Client: The target is acetolactate synthase from Jannaschia, possibly a single domain: MIRVAALLLAVATPVVAQETIPSGQALVLWEVMWERIEGGGTQAVLRFIAPGVAREGGTVGPEAALTDLDWLCATHAVPLSRLPAARADSVVITMMDRPVPRGVTDPDATQYFGLYTIENGECSPEDY

The starting binder is a nanobody: EVQLVESGGGLVQAGGSLRLSCVASGINANVNFMAWYRQPPGNERDWVATIVVNSPMYADSVKGRFTVSRDNAKNTLYLQMNSLEPEDTATYYCWDLLRDIWGQGTLVTVSS

The two are predicted to dock like this:
Amino acid sequence: MIRVAALLLAVATPVVAQETIPSGQALVLWEVMWERIEGGGTQAVLRFIAPGVAREGGTVGPEAALTDLDWLCATHAVPLSRLPAARADSVVITMMDRPVPRGVTDPDATQYFGLYTIENGECSPEDY
Amino acid sequence: EVQLVESGGGLVQAGGSLRLSCVASGINANVNFMAWYRQPPGNERDWVATIVVNSPMYADSVKGRFTVSRDNAKNTLYLQMNSLEPEDTATYYCWDLLRDIWGQGTLVTVSS
Repeated sequence: MIRVAALLLAVATPVVAQETIPSGQALVLWEVMWERIEGGGTQAVLRFIAPGVAREGGTVGPEAALTDLDWLCATHAVPLSRLPAARADSVVITMMDRPVPRGVTDPDATQYFGLYTIENGECSPEDY
Repeated sequence: EVQLVESGGGLVQAGGSLRLSCVASGINANVNFMAWYRQPPGNERDWVATIVVNSPMYADSVKGRFTVSRDNAKNTLYLQMNSLEPEDTATYYCWDLLRDIWGQGTLVTVSS
């Protein structure tokens, strides 16, 4: 029994496409880009708008946001990695309470990031 | 459950054009993470094109000749195929990457 199935589900169905995000928050995939990283590799960046992580009025705190990032890697980055032309050496998942351009600091915006590699169809979080 | 239905295949002369459609239907259907594959007769499925949100990607063999696009209002994915060649003959499939769902396919035959 895999860890996901041990979450009180008796069914061994693929859960990635059918499950809701752990926090229950609404989010929209806003932007996907590929960036060259130092040392010659490619990084895929998946950027989501998630109003629920806002410091004011939001219902999703840091711990829940980090759990959601892991889920987003499994549900979005892993399927994307099945395509050779879309494959990247690492993945960044970004969650923002409002649109913030890549690389810009906005003191009023809340952003959470997860850095991952994908090995054997599984996301491996990296220190970020 | 999401279902995908391709259409627009047919017989066309070399140098001609076709536009394929893939309509996604069902609860929460969308066309945000979609791909086109093709299976030539007697061969494996080959990747053709992918569109992720607004970022298209193409196999080298079709770059400059094929264009993938989507219409979110209609939950429809398109493949515009120009300058068709006999080696483009295949059954064309759309694929929802997130749900791992395939359509039934539409046959394209390009005659010399």

Where does it sit?

Consultant: Against the target's strand residues L29 to W34, a helical stretch from T75 to R82, and the loop from L83 to A86. Numbering is sequential along each chain. All structures and outcomes here come from computation, not experiment. Mutations are always in the binder, and each variant is compared with the parent, the best design so far.

Client: Binder F33 in CDR1 touches target L29, H76 and L80, and V53 in CDR2 touches L29. Does F33Y with V53L compromise binding?

Consultant: Yes, it is predicted to. No reliable pose emerges, so contacts can't explain why, and neither mutation can be singled out.

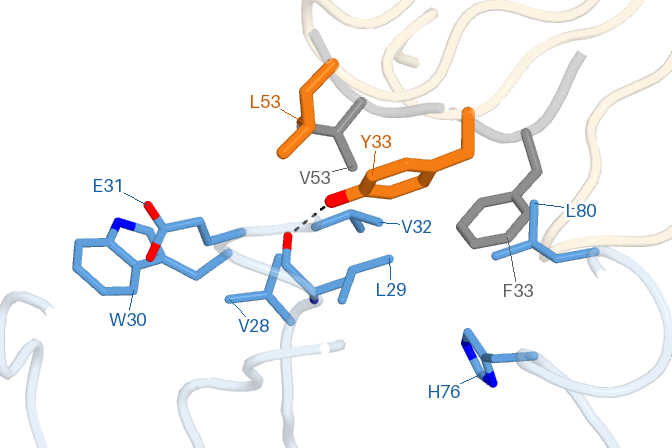
F33Y and V53L near target L29, H76 and L80, with old side chains gray, new ones orange and target residues blue. Each close-up shows one of several predicted models, with close polar atoms joined by dashes; the discussion ignores those that don't recur across predictions.

Client: D100 in CDR3 has no stable target contact. Does D100E do anything?

Consultant: Not really, it's predicted to be neutral. The longer acid forms a salt bridge with target R82, but competition from water may cancel the gain.

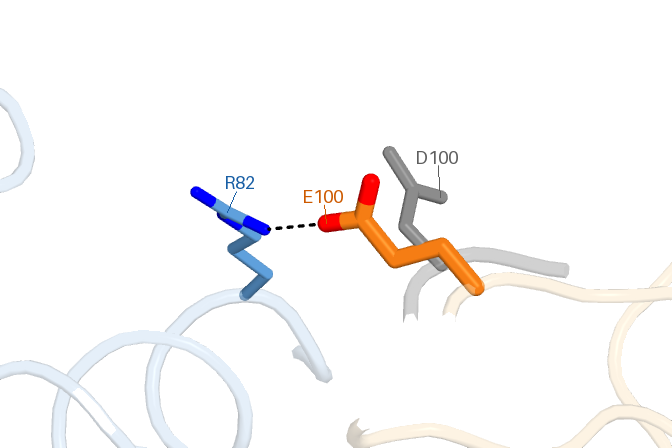
D100E beside target R82.

Client: In CDR3, W95 grazes target L83, while L97 rests on P79 and L83. How do W95D and L97I affect the favourability of binding?

Consultant: It is essentially unaffected in the model. D95 makes no lasting contact and I97 keeps only P79, suggesting their hold on L83 matters little in this pose.

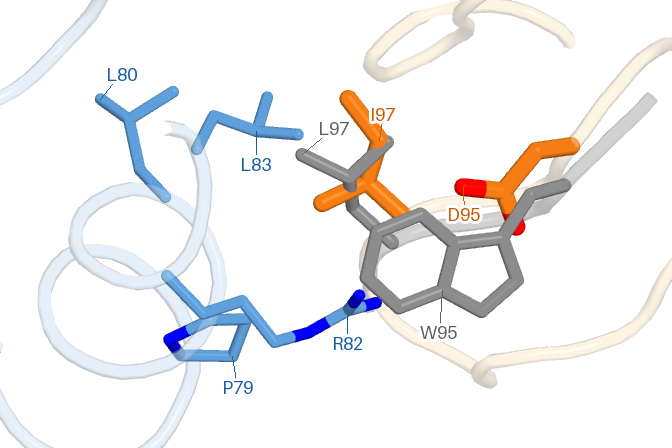
W95D and L97I near target P79, R82 and L83.

Client: R99 in CDR3 just brushes target A17. If the parent acquires R99K, which way does binding move?

Consultant: Probably nowhere, by prediction. Lysine keeps the charge and loses a contact that was marginal anyway.

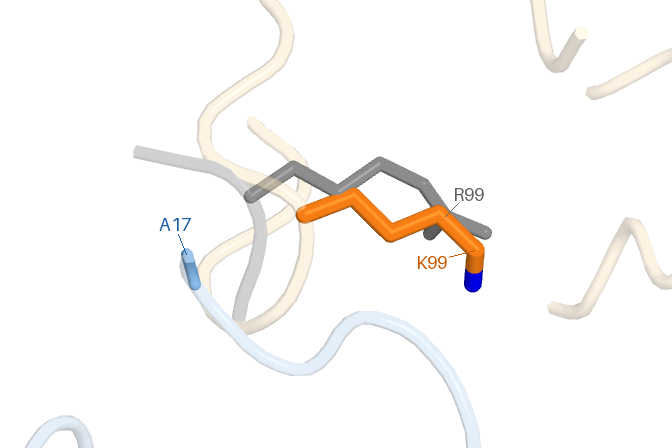
R99K with target A17.

Client: What's the verdict on V53D with R99W, replacing those contacts with target L29 and A17?

Consultant: Unfavourable, with weaker predicted binding and no dependable pose. A charge against leucine is plausibly costly, but the tryptophan could also contribute.

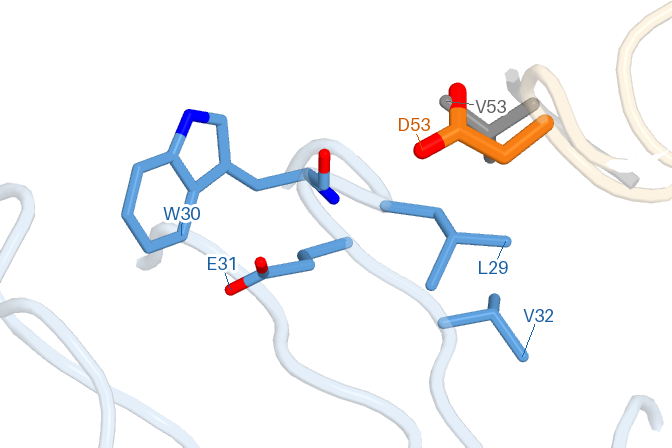
V53D beside target L29 to V32.

Client: Does F33Y with L97A compromise binding? The phenylalanine lies on target L29, H76 and L80, the leucine on P79 and L83.

Consultant: No, it's a large predicted improvement and becomes the parent. Y33 keeps the ring's contacts, adds L83 and hydrogen-bonds to H76. A97 touches L83, and its backbone hydrogen-bonds to R82. The pose shifts, bringing binder N32 onto target L29, and framework Y37 and W47 onto target P84. A smaller residue at 97 may let the surfaces settle together, though the mutations share the credit.

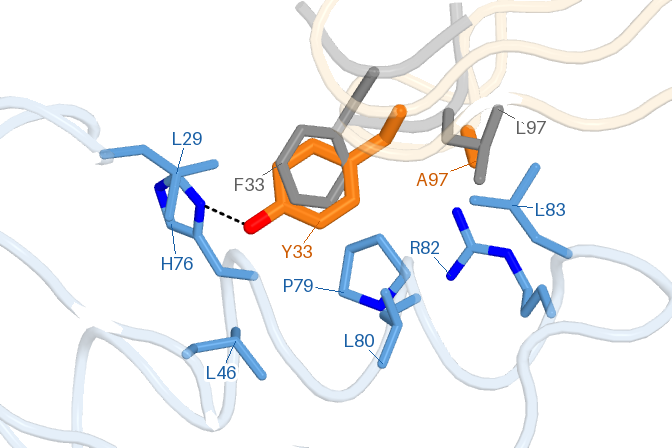
F33Y and L97A among target L29, H76, P79, R82 and L83.

Client: T50 in CDR2 touches target L83 and hydrogen-bonds to the P84 backbone, while D100 grazes R82. Does T50I with D100N do anything?

Consultant: Yes, it greatly weakens predicted binding. I50 touches L83 and A85 but has no hydroxyl for that bond, and N100 still only grazes R82. Binder N32 and Y37 lose their contacts, and Y33 its hydrogen bond. I suspect the missing threonine, though it isn't isolated.

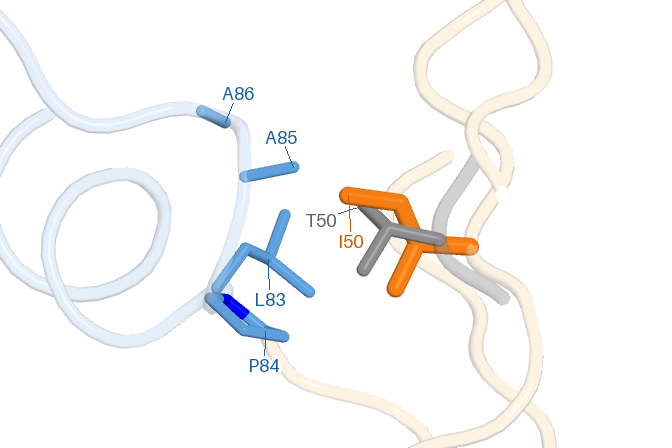
T50I against target L83 to A86.

Client: L98 in CDR3 lies against target H76 and P79. How does L98K affect favourability?

Consultant: It goes up in the prediction, so K98 is carried forward. Lysine keeps both contacts, adding a salt bridge with target E19 and a hydrogen bond to the T75 backbone, although binder V52 leaves target L80. The position seems to suit a side chain that packs but ends in a polar group.

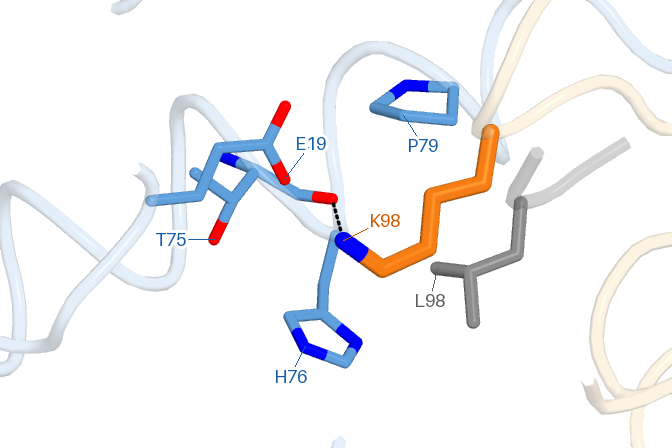
L98K with target E19, T75, H76 and P79.

Client: V52 in CDR2 sits on target V32 and W34, and D100 still skims R82. Where would V52G with D100G take binding?

Consultant: Sharply downward, the model suggests, with no trustworthy pose. Removing valine probably sacrifices hydrophobic packing, and either glycine could loosen its loop.

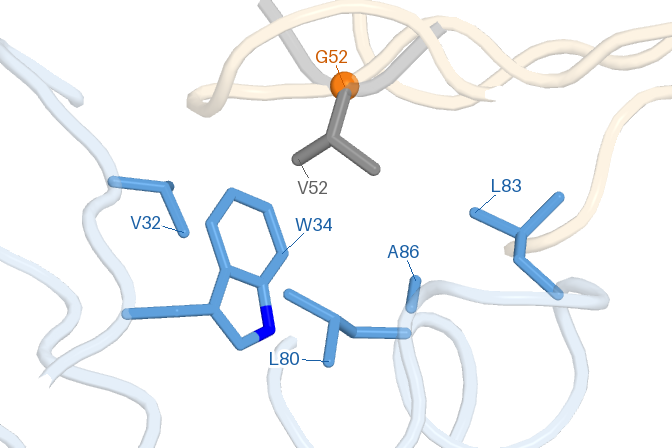
V52G laid onto the parent's pose, near target V32 and W34.

Client: M57 in CDR2 spans target W34, A85 and A86, and W95 now presses on R82 and L83. What's the verdict on M57I with W95M?

Consultant: Very unfavourable for predicted binding. I57 loses W34, and M95 hardly reaches either partner. New contacts from binder Y33, V52 and D100 don't compensate. Methionine's reach or tryptophan's breadth may matter, the latter perhaps only since the pose shifted.

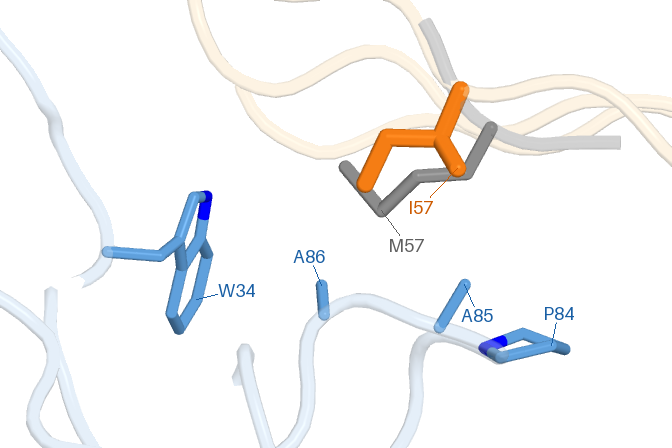
M57I near target W34, A85 and A86.

Client: V53 still leans on target L29. Does V53G compromise binding?

Consultant: Yes, computed binding weakens. Glycine scarcely meets L29, and although binder Y33 gains target P79 and the K98 backbone bonds to R82, the lost hydrophobic cover apparently counts for more.

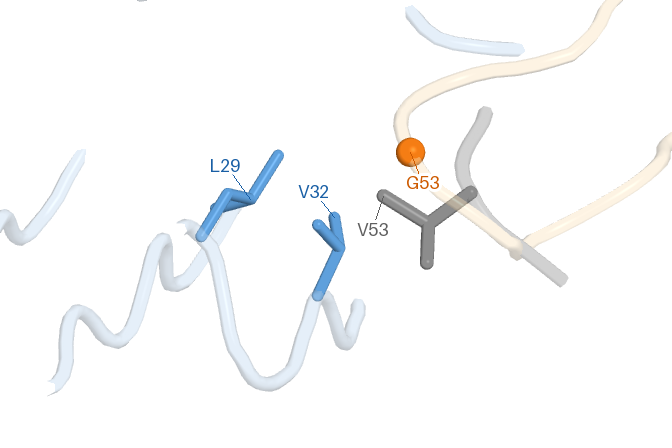
V53G beside target L29 and V32.

Client: Does V53L alone, at that same L29 contact, do anything?

Consultant: Yes, it strengthens predicted binding and joins the parent. Leucine reaches target E31 and V32 as well as L29, probably burying more of the strand. The same mutation fared badly alongside F33Y when the binder had L97 and L98, so context seems to matter.

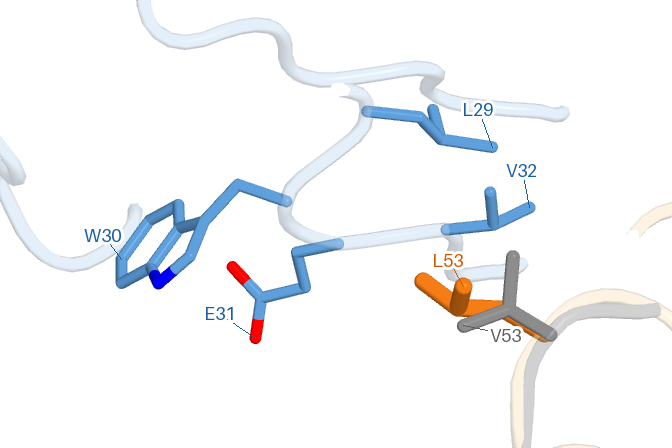
V53L against target L29, E31 and V32.

Client: L53 covers those strand residues, and A97 touches target P79 and L83, with its backbone bond to R82. How do L53G and A97L affect favourability?

Consultant: It falls steeply in the model, and no pose is convincing. Glycine at 53 has already proved costly, and leucine at 97 may crowd the helix too.

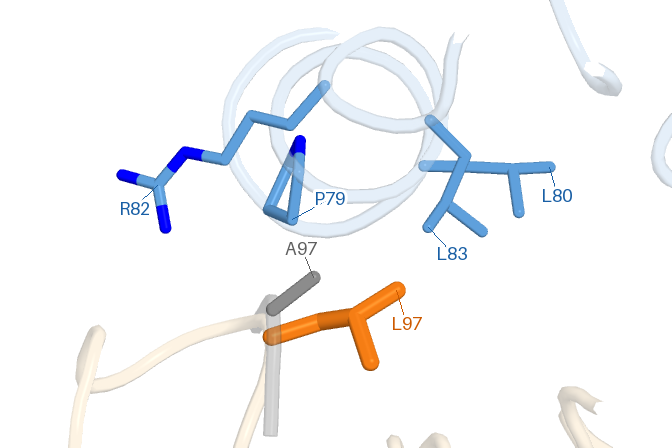
A97L near target P79, L80, R82 and L83.

Client: In this parent, K98 just packs against target H76 and P79. Which way would K98Y move binding?

Consultant: It's expected to stay flat, so K98 remains. Tyrosine lies on T75 and H76 instead. It too combines a packing surface with a polar tip, and a positive charge appears dispensable.

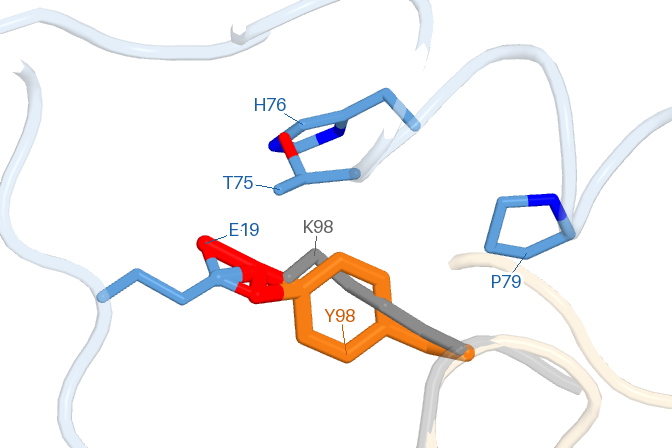
K98Y with target T75, H76 and P79.

Client: S55 in CDR2 touches target W34. What's the verdict on S55T?

Consultant: Neutral, with predicted binding about unchanged. Threonine keeps that contact, and its extra methyl seems to add nothing.

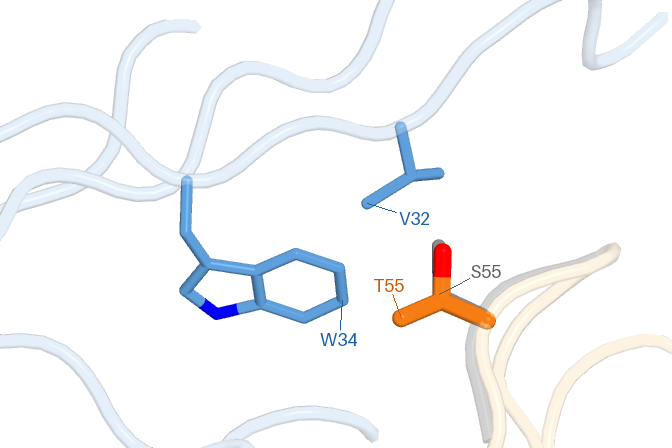
S55T beside target V32 and W34.

Client: A97 meets target P79, R82 and L83, and K98 meets H76 and P79. Does A97I with K98L compromise binding?

Consultant: Yes, severely in the prediction, leaving no credible pose. Leucine at 98 already trailed lysine, and isoleucine may not fit at 97 in the shifted arrangement, but their shares can't be separated.

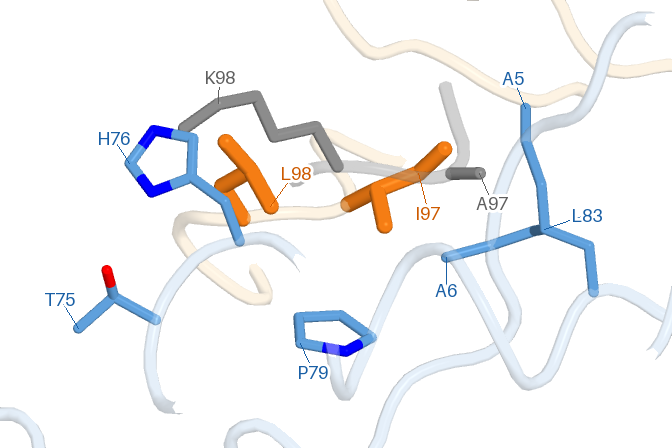
A97I and K98L near target T75, H76, P79 and L83.

Client: Which design comes out best?

Consultant: The one carrying F33Y, V53L, L97A and L98K, with a confidently modelled interface and far better predicted binding than the start: EVQLVESGGGLVQAGGSLRLSCVASGINANVNYMAWYRQPPGNERDWVATIVLNSPMYADSVKGRFTVSRDNAKNTLYLQMNSLEPEDTATYYCWDAKRDIWGQGTLVTVSS

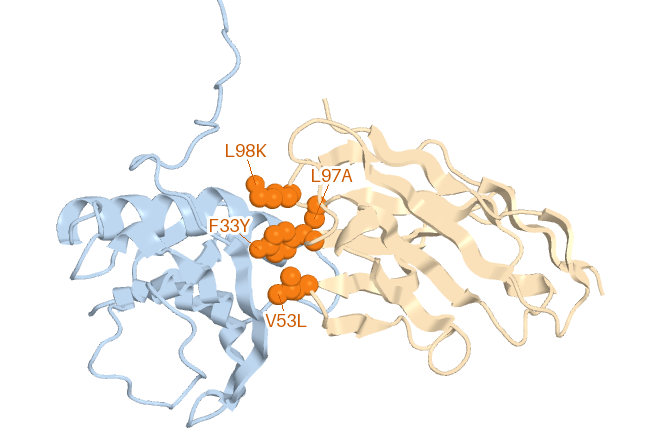
The final complex, with the target pale blue, the binder pale orange and the mutated side chains as orange spheres.

Client: So what does this target want from a binder?

Consultant: The predictions favor hydrophobic cover of its strand, with a few polar anchors along the helix and loop. The clearest evidence is for leucine at binder 53, over target L29, E31 and V32, and lysine or tyrosine at 98, beside target H76. They also favor tyrosine at 33, bonding to target H76, paired with a small alanine at 97.

Keep binder T50 for its bond to the target's P84 backbone, V52 and M57 against target W34, and W95 against R82 and L83, though these lessons rest on paired mutations. Framework Y37 and W47 complete the contact with the target's loop. Conservative swaps at binder 55, 99 and 100 bring no predicted gain. Avoid glycine at 53, and be wary of aspartate there, glycine at 52, and bulk at 97 once Y33 is in place.